# Reading a Nanobody Interface, One Substitution at a Time

The target is a CesT family type III secretion system chaperone from Oxalobacteraceae. The binder is a nanobody, numbered sequentially along the chain. Nothing here was made or tested in a laboratory: every structure and every effect on binding is a computed prediction.

Target sequence: MPKNIRLLLETRGVSVRECLRTDGRYSLAYDGGRLDVYPLAGGRLVLETMLAELPTETSQRRVMLESALRYSTSQMKIRQDTLAQTPAADALVLQCELDSTASLLDMEASVSQFLNAAERWRRVLRPTQKSESVPWQR

Starting binder sequence: QVQLVESGGGLVQAGGSLRLSCAASGITGPFASMAWYRQDPGKQRALVARIISNGRTLYDDSVKGRFTISRDNAKNTVHLQMNSLKPEDTAVYYCNAIPRGDLGGYWGQGTQVTVSS

Co-folded model of the target and the binder:
Amino acid sequence: MPKNIRLLLETRGVSVRECLRTDGRYSLAYDGGRLDVYPLAGGRLVLETMLAELPTETSQRRVMLESALRYSTSQMKIRQDTLAQTPAADALVLQCELDSTASLLDMEASVSQFLNAAERWRRVLRPTQKSESVPWQR
Amino acid sequence: QVQLVESGGGLVQAGGSLRLSCAASGITGPFASMAWYRQDPGKQRALVARIISNGRTLYDDSVKGRFTISRDNAKNTVHLQMNSLKPEDTAVYYCNAIPRGDLGGYWGQGTQVTVSS
């Protein structure tokens, strides 16, 4: 288990055992949802959070996916986050990779940037709610 | 309802000192950690110092030896003693308080620190 994940959990007052799921992911709740953290081969970590459930109605589903594609394209030069669809839950998730050897300060910064990006995604994906405020200015 | 109120910012000459304070209200349990972040124009907030409920402290390298974070659990208050201030320390400083198990926690409205040369 990477040292930076352990330290991150310690600053939130939780242990590995409290956060470790049976699928090997570490999962933390927060006001905007849940953050999953899990390792990849080669010393990389993945951050993942759910953005939205995909609608079951075909027209609404298509509109959401088209909006997601357009926004994803606009963000390619700004961030290296990946939009993905869950195979089991019919939801859109945001992912990014971190170096597991990053300092705690860098990891906290990366997590903060990732969660701010996720909030921007959630606003884009909500068909009836649009925020005029920028998340990183709170 | 949790509220964080920062105080102690202001204008100070280089080499001077300031003491920032942040009082939290609206929660009865202790926070897992409390911290100070800074934000420069056009940038994201950056961690300056954090104090964990077990007493461990973390500092950005640029402030080690000059800043000291402390907390008063009885008053749910965190302080940042800022000594030997430099113009580079000029920023808006935000208080952060993280309840147990929370990822991001609560944020104050920020207090301006300006260090003149």

In the starting model, the nanobody sits on a patch of the target that mixes greasy and charged residues. From CDR1, S33 uses its side chain to hydrogen-bond the backbone of target T11, while A32 rests on target R12. From CDR2, I52 touches T11, L58 covers L104, and R56 forms a salt bridge with E10. CDR3 does much of the rest: I98 lies against R12, R100 reaches G13 and E18, and L103 nestles among Y30, V111 and L115.

Each mutant below is built on the parent sequence, meaning the best design so far.

## I98E/L103V

Problem: Would I98E/L103V, two substitutions in CDR3, be a step backward for this binder?

Solution: Yes, binding is predicted to worsen, so the parent sequence stays. In the parent, I98 lies against target R12, and L103 touches Y30, V111 and L115 while its backbone hydrogen-bonds R12. The mutant has no reliable modelled pose, so its new contacts can't be read. One plausible reason is that valine, smaller than leucine, offers less greasy surface to that cluster.

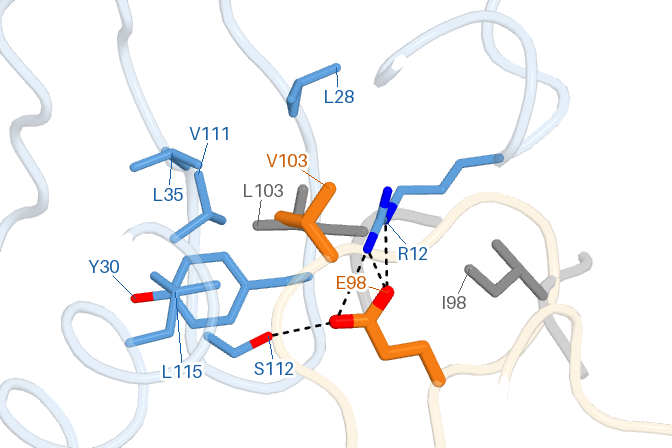
Close-up of I98E and L103V, with the old side chains in gray, the new ones in orange and target residues R12, L28, Y30, L35, V111, S112 and L115 in blue. In every panel, a dashed line is a polar contact in that particular model; the description keeps to bonds found in a majority of the models.

## S33R/G104Q

Problem: True or false: with S33R in CDR1 and G104Q in CDR3, the binder is no longer predicted to bind the target as well as the parent sequence.

Solution: True, it is predicted to bind less well, and the parent is kept. S33 hydrogen-bonds the backbone of target T11; G104 has no steady contact to lose. The mutant's pose is too uncertain to show what replaces them. Arginine is much larger than serine and charged, so it may not fit the role of a small, neutral hydrogen-bonding residue.

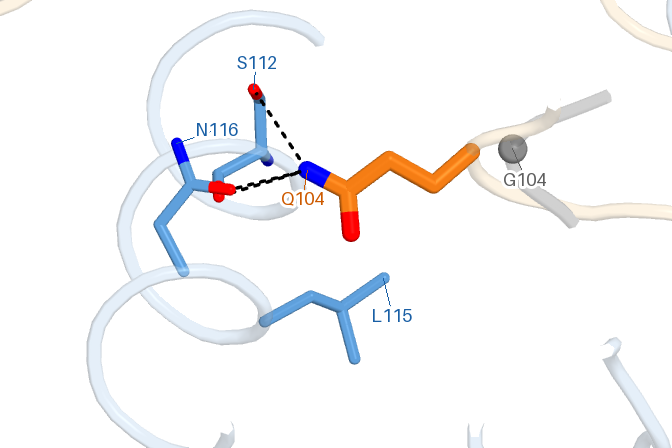
Close-up of G104Q, with target residues S112, L115 and N116.

## L58Y/G104P

Problem: I'm sorry to bother you, but could you say whether L58Y in CDR2 with G104P in CDR3 is a favourable change for binding the target?

Solution: Yes, it is predicted to be favourable, and this mutant becomes the parent sequence. L58 touches only target L104, whereas Y58 covers both L7 and L104 and hydrogen-bonds E10. P104 gains contact with W136, and the neighbouring G105 forms a backbone hydrogen bond to R138. Tyrosine probably suits this spot by pairing an aromatic ring with a polar hydroxyl, though the two substitutions were not separated.

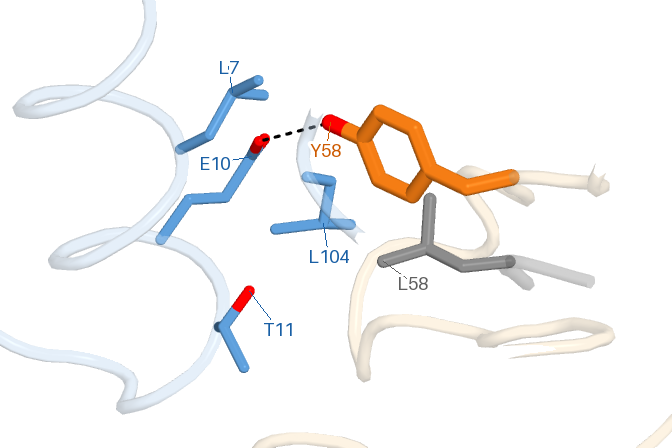
Close-up of L58Y, with target residues L7, E10, T11 and L104.

## S33D/D102F

Problem: Tell me what S33D in CDR1 and D102F in CDR3 do to the predicted affinity for the target.

Solution: They lower it by a large margin in the prediction, and the parent remains. S33 both hydrogen-bonds the T11 backbone and rests against T11, while D102 only grazes target R12. No trustworthy pose emerges for the mutant. Aspartate replaces serine's neutral hydroxyl with a negative charge, which may disturb the contact at T11, but the contribution of F102 can't be separated.

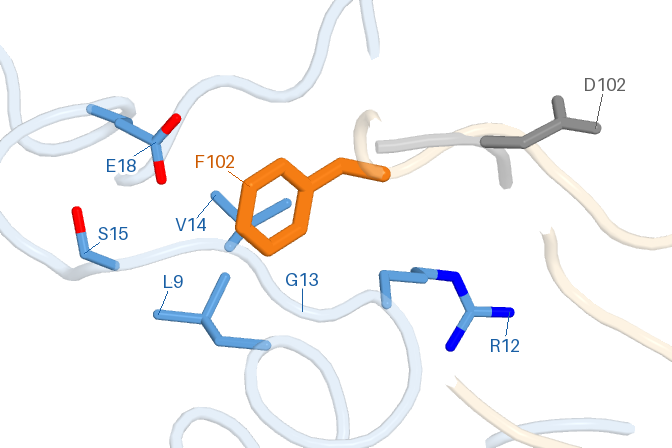
Close-up of D102F, with the mutant laid onto the parent's pose and target residues L9, R12, G13, V14, S15 and E18 shown.

## D102A/L103F

Problem: How would D102A/L103F, side by side in CDR3, change the binder's engagement with the target?

Solution: The pair is predicted to strengthen engagement, and the mutant becomes the parent sequence. The pose shifts. F103 keeps R12, L28, Y30 and L115, gives up L35 and W136, and gains L8, V111 and S112. The backbone hydrogen bond to R12 passes from residue 103 to A102. P104 moves from W136 to E108, G105 now hydrogen-bonds E108 through its backbone, and R100 loses its salt bridge with E18. Phenylalanine's larger aromatic surface probably suits this mostly greasy cluster.

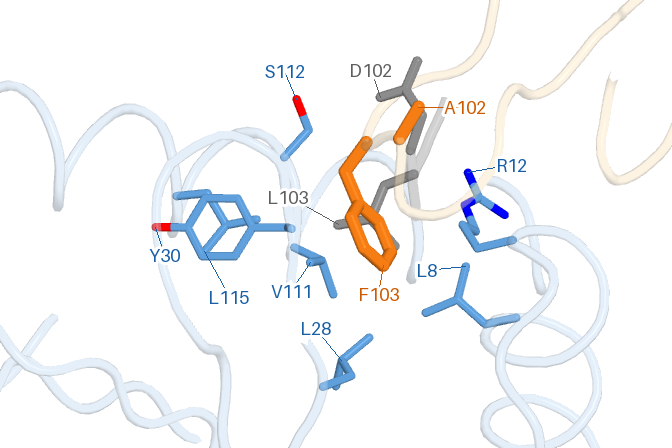
Close-up of D102A and L103F, with the old binder laid onto the new pose and target residues L8, R12, L28, Y30, V111, S112 and L115 shown.

## P99S/P104L

Problem: Would P99S/P104L, replacing two CDR3 prolines, be a step backward for this binder?

Solution: Yes, predicted binding worsens sharply, and the parent stands. P99 hardly contacts target R12, while P104 rests against E108. The mutant's pose is unreliable. Leucine is greasy, as proline is, so a simple loss of greasiness at 104 doesn't account for the drop; the contacts leave it unexplained.

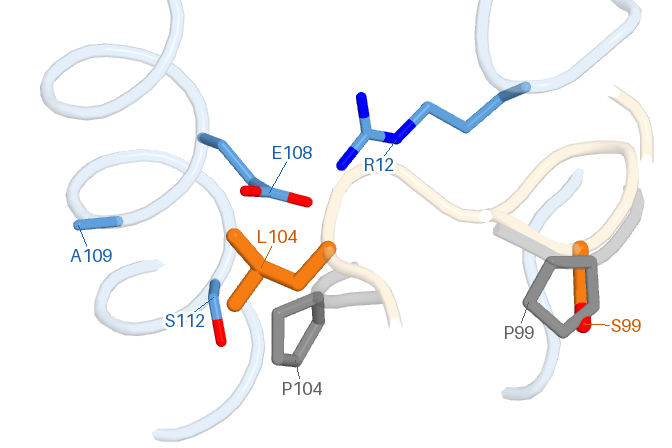
Close-up of P99S and P104L, with the mutant laid onto the parent's pose and target residues R12, E108, A109 and S112 shown.

## I52M/I98L

Problem: True or false: with I52M in CDR2 and I98L in CDR3, the binder is no longer predicted to bind as well as the parent sequence.

Solution: True, it is predicted to bind far less well, so the parent is retained. I52 touches target T11, and I98 touches T11 and R12. Both replacements are still greasy, yet the model finds no dependable pose. Side-chain shape may matter here, but the contacts can't confirm it or say which substitution does the damage.

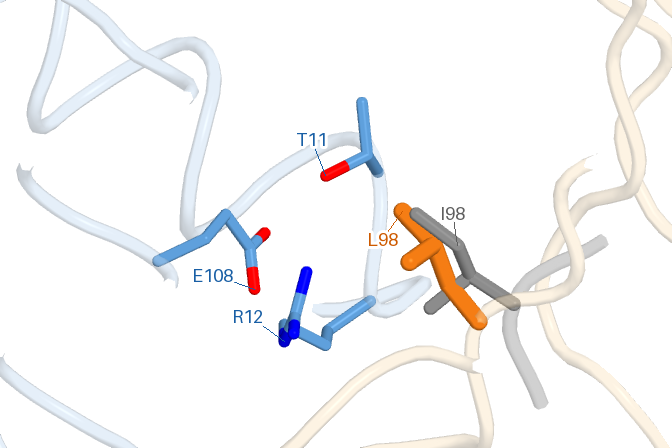
Close-up of I98L, with target residues T11, R12 and E108.

## I98K/P99V

Problem: Could you say whether I98K/P99V, neighbours in CDR3, is a favourable change for binding the target?

Solution: No, it is predicted to be strongly unfavourable, and the parent sequence is unchanged. I98 sits against T11 and R12, while P99 makes only slight contact with R12. The mutant's pose can't be trusted in detail. Lysine brings a positive charge close to positively charged R12, so repulsion is a likely contributor, although P99V may also play a part.

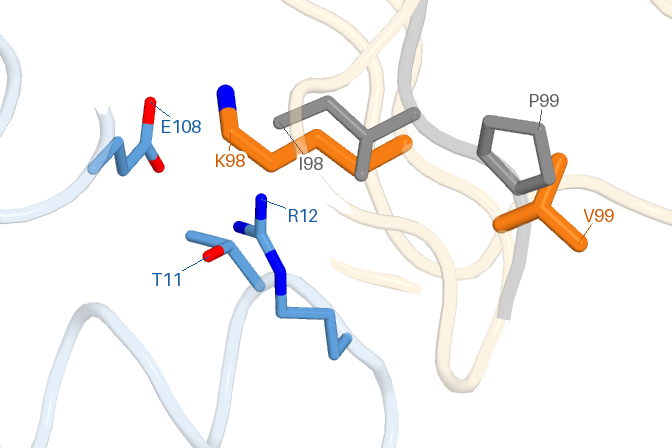
Close-up of I98K and P99V, with target residues T11, R12 and E108.

## I98L/G105D

Problem: Tell me what I98L/G105D, both in CDR3, does to the predicted affinity for the target.

Solution: It lowers it greatly in the model, so the parent carries on. The pose shifts. L98 keeps R12 but loses T11, which S33 and R50 also stop touching. At 105, glycine's backbone hydrogen bond to E108 gives way to an aspartate hydrogen bond to S112. New contacts, such as Y58 with L104, don't rescue the prediction. Aspartate near E108 places two negative charges close together, a plausible cost.

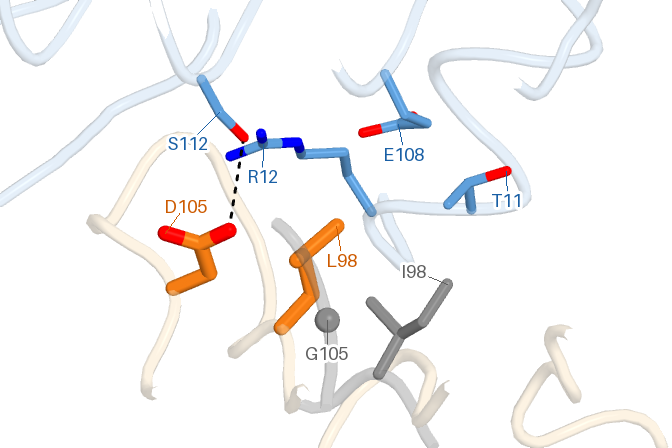
Close-up of I98L and G105D, with target residues T11, R12, E108 and S112.

## S33G/F103S

Problem: How would S33G in CDR1 and F103S in CDR3 change the binder's engagement with the target?

Solution: They are predicted to weaken it severely, and the parent stays in place. G33 only brushes T11 and has no side chain to hydrogen-bond its backbone. S103 keeps a backbone hydrogen bond to R12 but loses F103's broad contact with L8, L28, Y30, V111, S112 and L115. The pose shifts, and P104 and G105 let go of E108. Small, polar serine is probably a poor match for that greasy cluster.

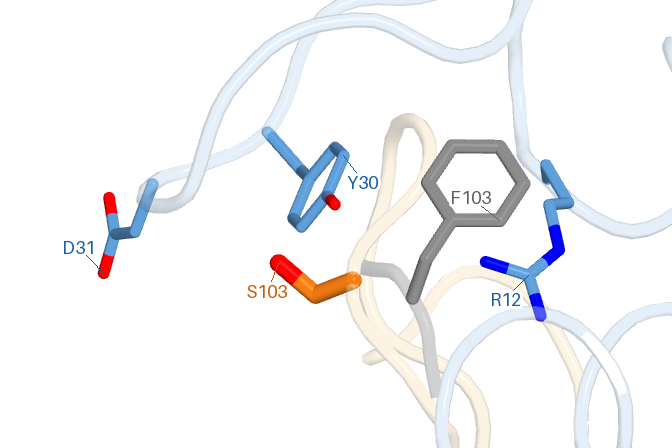
Close-up of F103S, with the old binder laid onto the new pose and target residues R12, Y30 and D31 shown.

## I52L/Y58D

Problem: Would I52L/Y58D, a pair in CDR2, be a step backward for this binder?

Solution: No, a step forward in the prediction, and this mutant becomes the parent sequence. L52 still touches T11, just as I52 does. Y58 rests on L7 in the parent, and D58 scarcely reaches it. On paper the contacts shrink, so they don't explain the gain, and neither substitution can claim it alone.

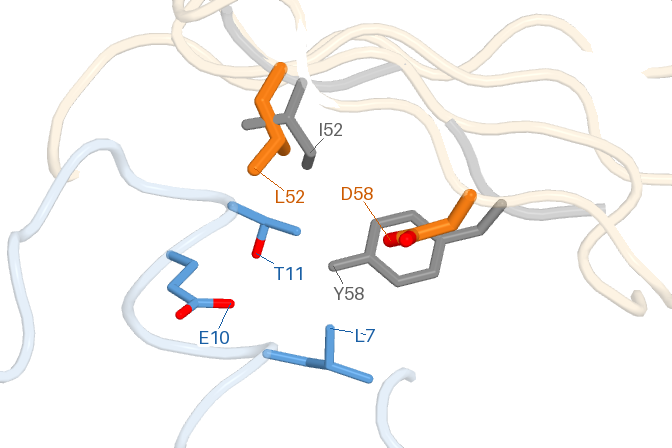
Close-up of I52L and Y58D, with target residues L7, E10 and T11.

## D58S/I98G

Problem: True or false: with D58S in CDR2 and I98G in CDR3, the binder is no longer predicted to bind as well as the parent sequence.

Solution: True, predicted binding is far weaker, and the parent holds its place. D58 has little contact to lose, whereas I98 touches both T11 and R12. The mutant lacks a reliable pose. Glycine has no side chain to cover those two residues, which probably hurts, though a cost from D58S can't be excluded.

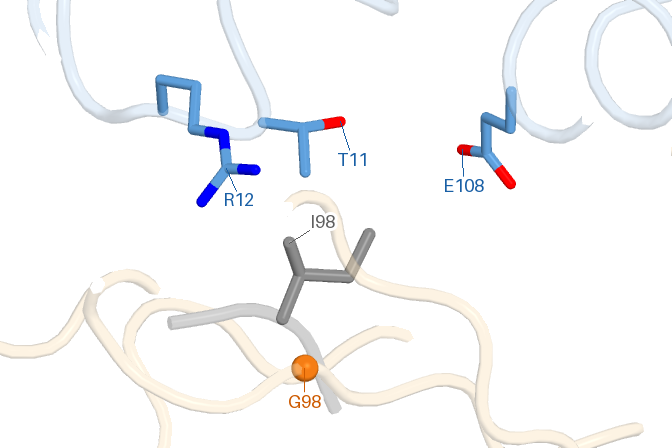
Close-up of I98G, with target residues T11, R12 and E108.

## R56G/P104K

Problem: Could you say whether R56G in CDR2 with P104K in CDR3 is a favourable change for binding the target?

Solution: No, the prediction is heavily unfavourable, and the parent is kept. R56 forms a salt bridge with target E10, and P104 rests against E108. No pose is reliable enough to show what K104 does. Glycine has no charge with which to answer E10, so losing that salt bridge is a likely part of the cost.

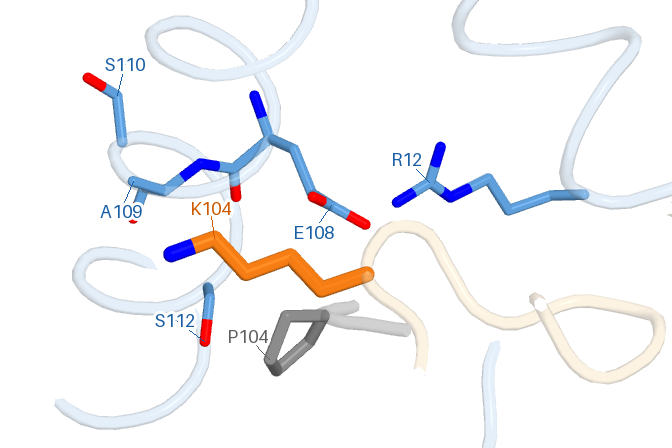
Close-up of P104K, with the mutant laid onto the parent's pose and target residues R12, E108, A109, S110 and S112 shown.

## I98Q/G101K

Problem: Tell me what I98Q/G101K, both in CDR3, does to the predicted affinity for the target.

Solution: It cuts it substantially in the model, leaving the parent as it was. Q98 still touches T11 and hydrogen-bonds R12. At 101, the backbone-to-backbone hydrogen bond moves from R12 to D31. The count of interactions hardly suffers, so a reason must be tentative: glutamine gives up isoleucine's greasy character.

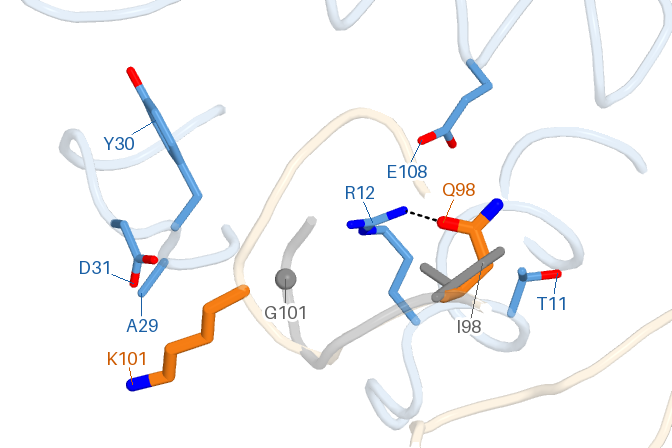
Close-up of I98Q and G101K, with target residues T11, R12, A29, Y30, D31 and E108.

## S33T/F103L

Problem: How would S33T in CDR1 and F103L in CDR3 change the binder's engagement with the target?

Solution: They are predicted to weaken it markedly, so the parent sequence stands. T33 preserves both the contact with T11 and the hydrogen bond to its backbone. L103, however, touches only R12 and V111, where F103 also reaches L8, L28, S112 and L115 and hydrogen-bonds S112 through its backbone. L52 loses T11 too. Leucine's smaller, non-aromatic side chain probably covers too little.

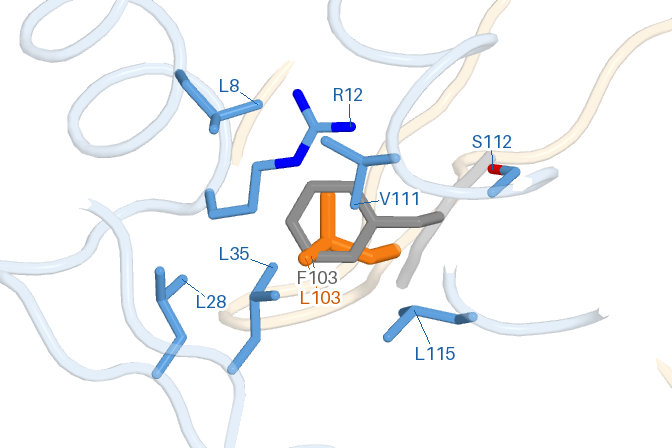
Close-up of F103L, with target residues L8, R12, L28, L35, V111, S112 and L115.

## The best design

The best predicted design is the I52L/Y58D mutant. Relative to the start it carries I52L, L58D, D102A, L103F and G104P, and it is predicted to bind far better.

Final binder sequence: QVQLVESGGGLVQAGGSLRLSCAASGITGPFASMAWYRQDPGKQRALVARILSNGRTDYDDSVKGRFTISRDNAKNTVHLQMNSLKPEDTAVYYCNAIPRGAFPGYWGQGTQVTVSS

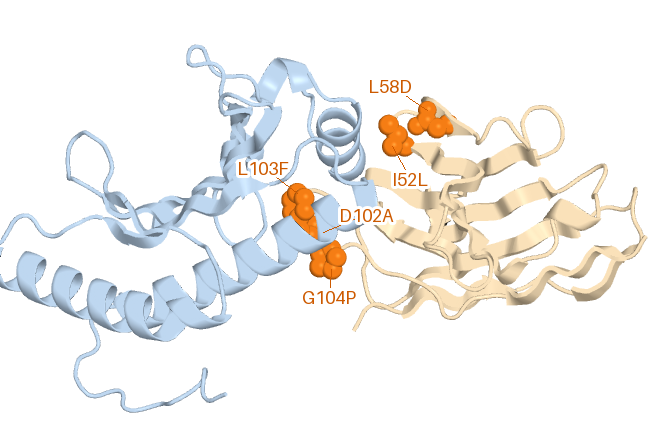
The whole final complex, with the target in pale blue, the binder in pale orange and the side chains that differ from the start as orange spheres.

## What this target wants from a binder

The predictions favor a large aromatic side chain at 103, set among L8, L28, V111 and L115. Phenylalanine is the best residue seen there, while the mutants with valine, serine or leucine all fall behind their parents. Position 98 favors isoleucine against T11 and R12: glutamate, leucine, lysine, glycine and glutamine all appear in losing mutants, though always with a partner substitution.

At 33, a small side chain that hydrogen-bonds the T11 backbone looks sensible. Arginine, aspartate and glycine fare poorly in combination, and threonine's result is clouded by F103L. Keeping R56 opposite E10 is also prudent, as is keeping G105 close to E108, where an added negative charge is a risk.

Proline at 104 and alanine at 102 both arrive in winning pairs, so their individual shares are unknown. Position 58 is the least settled: tyrosine and then aspartate each appear in improved mutants, and contacts alone don't say why. Leucine at 52 keeps the touch on T11, but its own contribution is equally unresolved.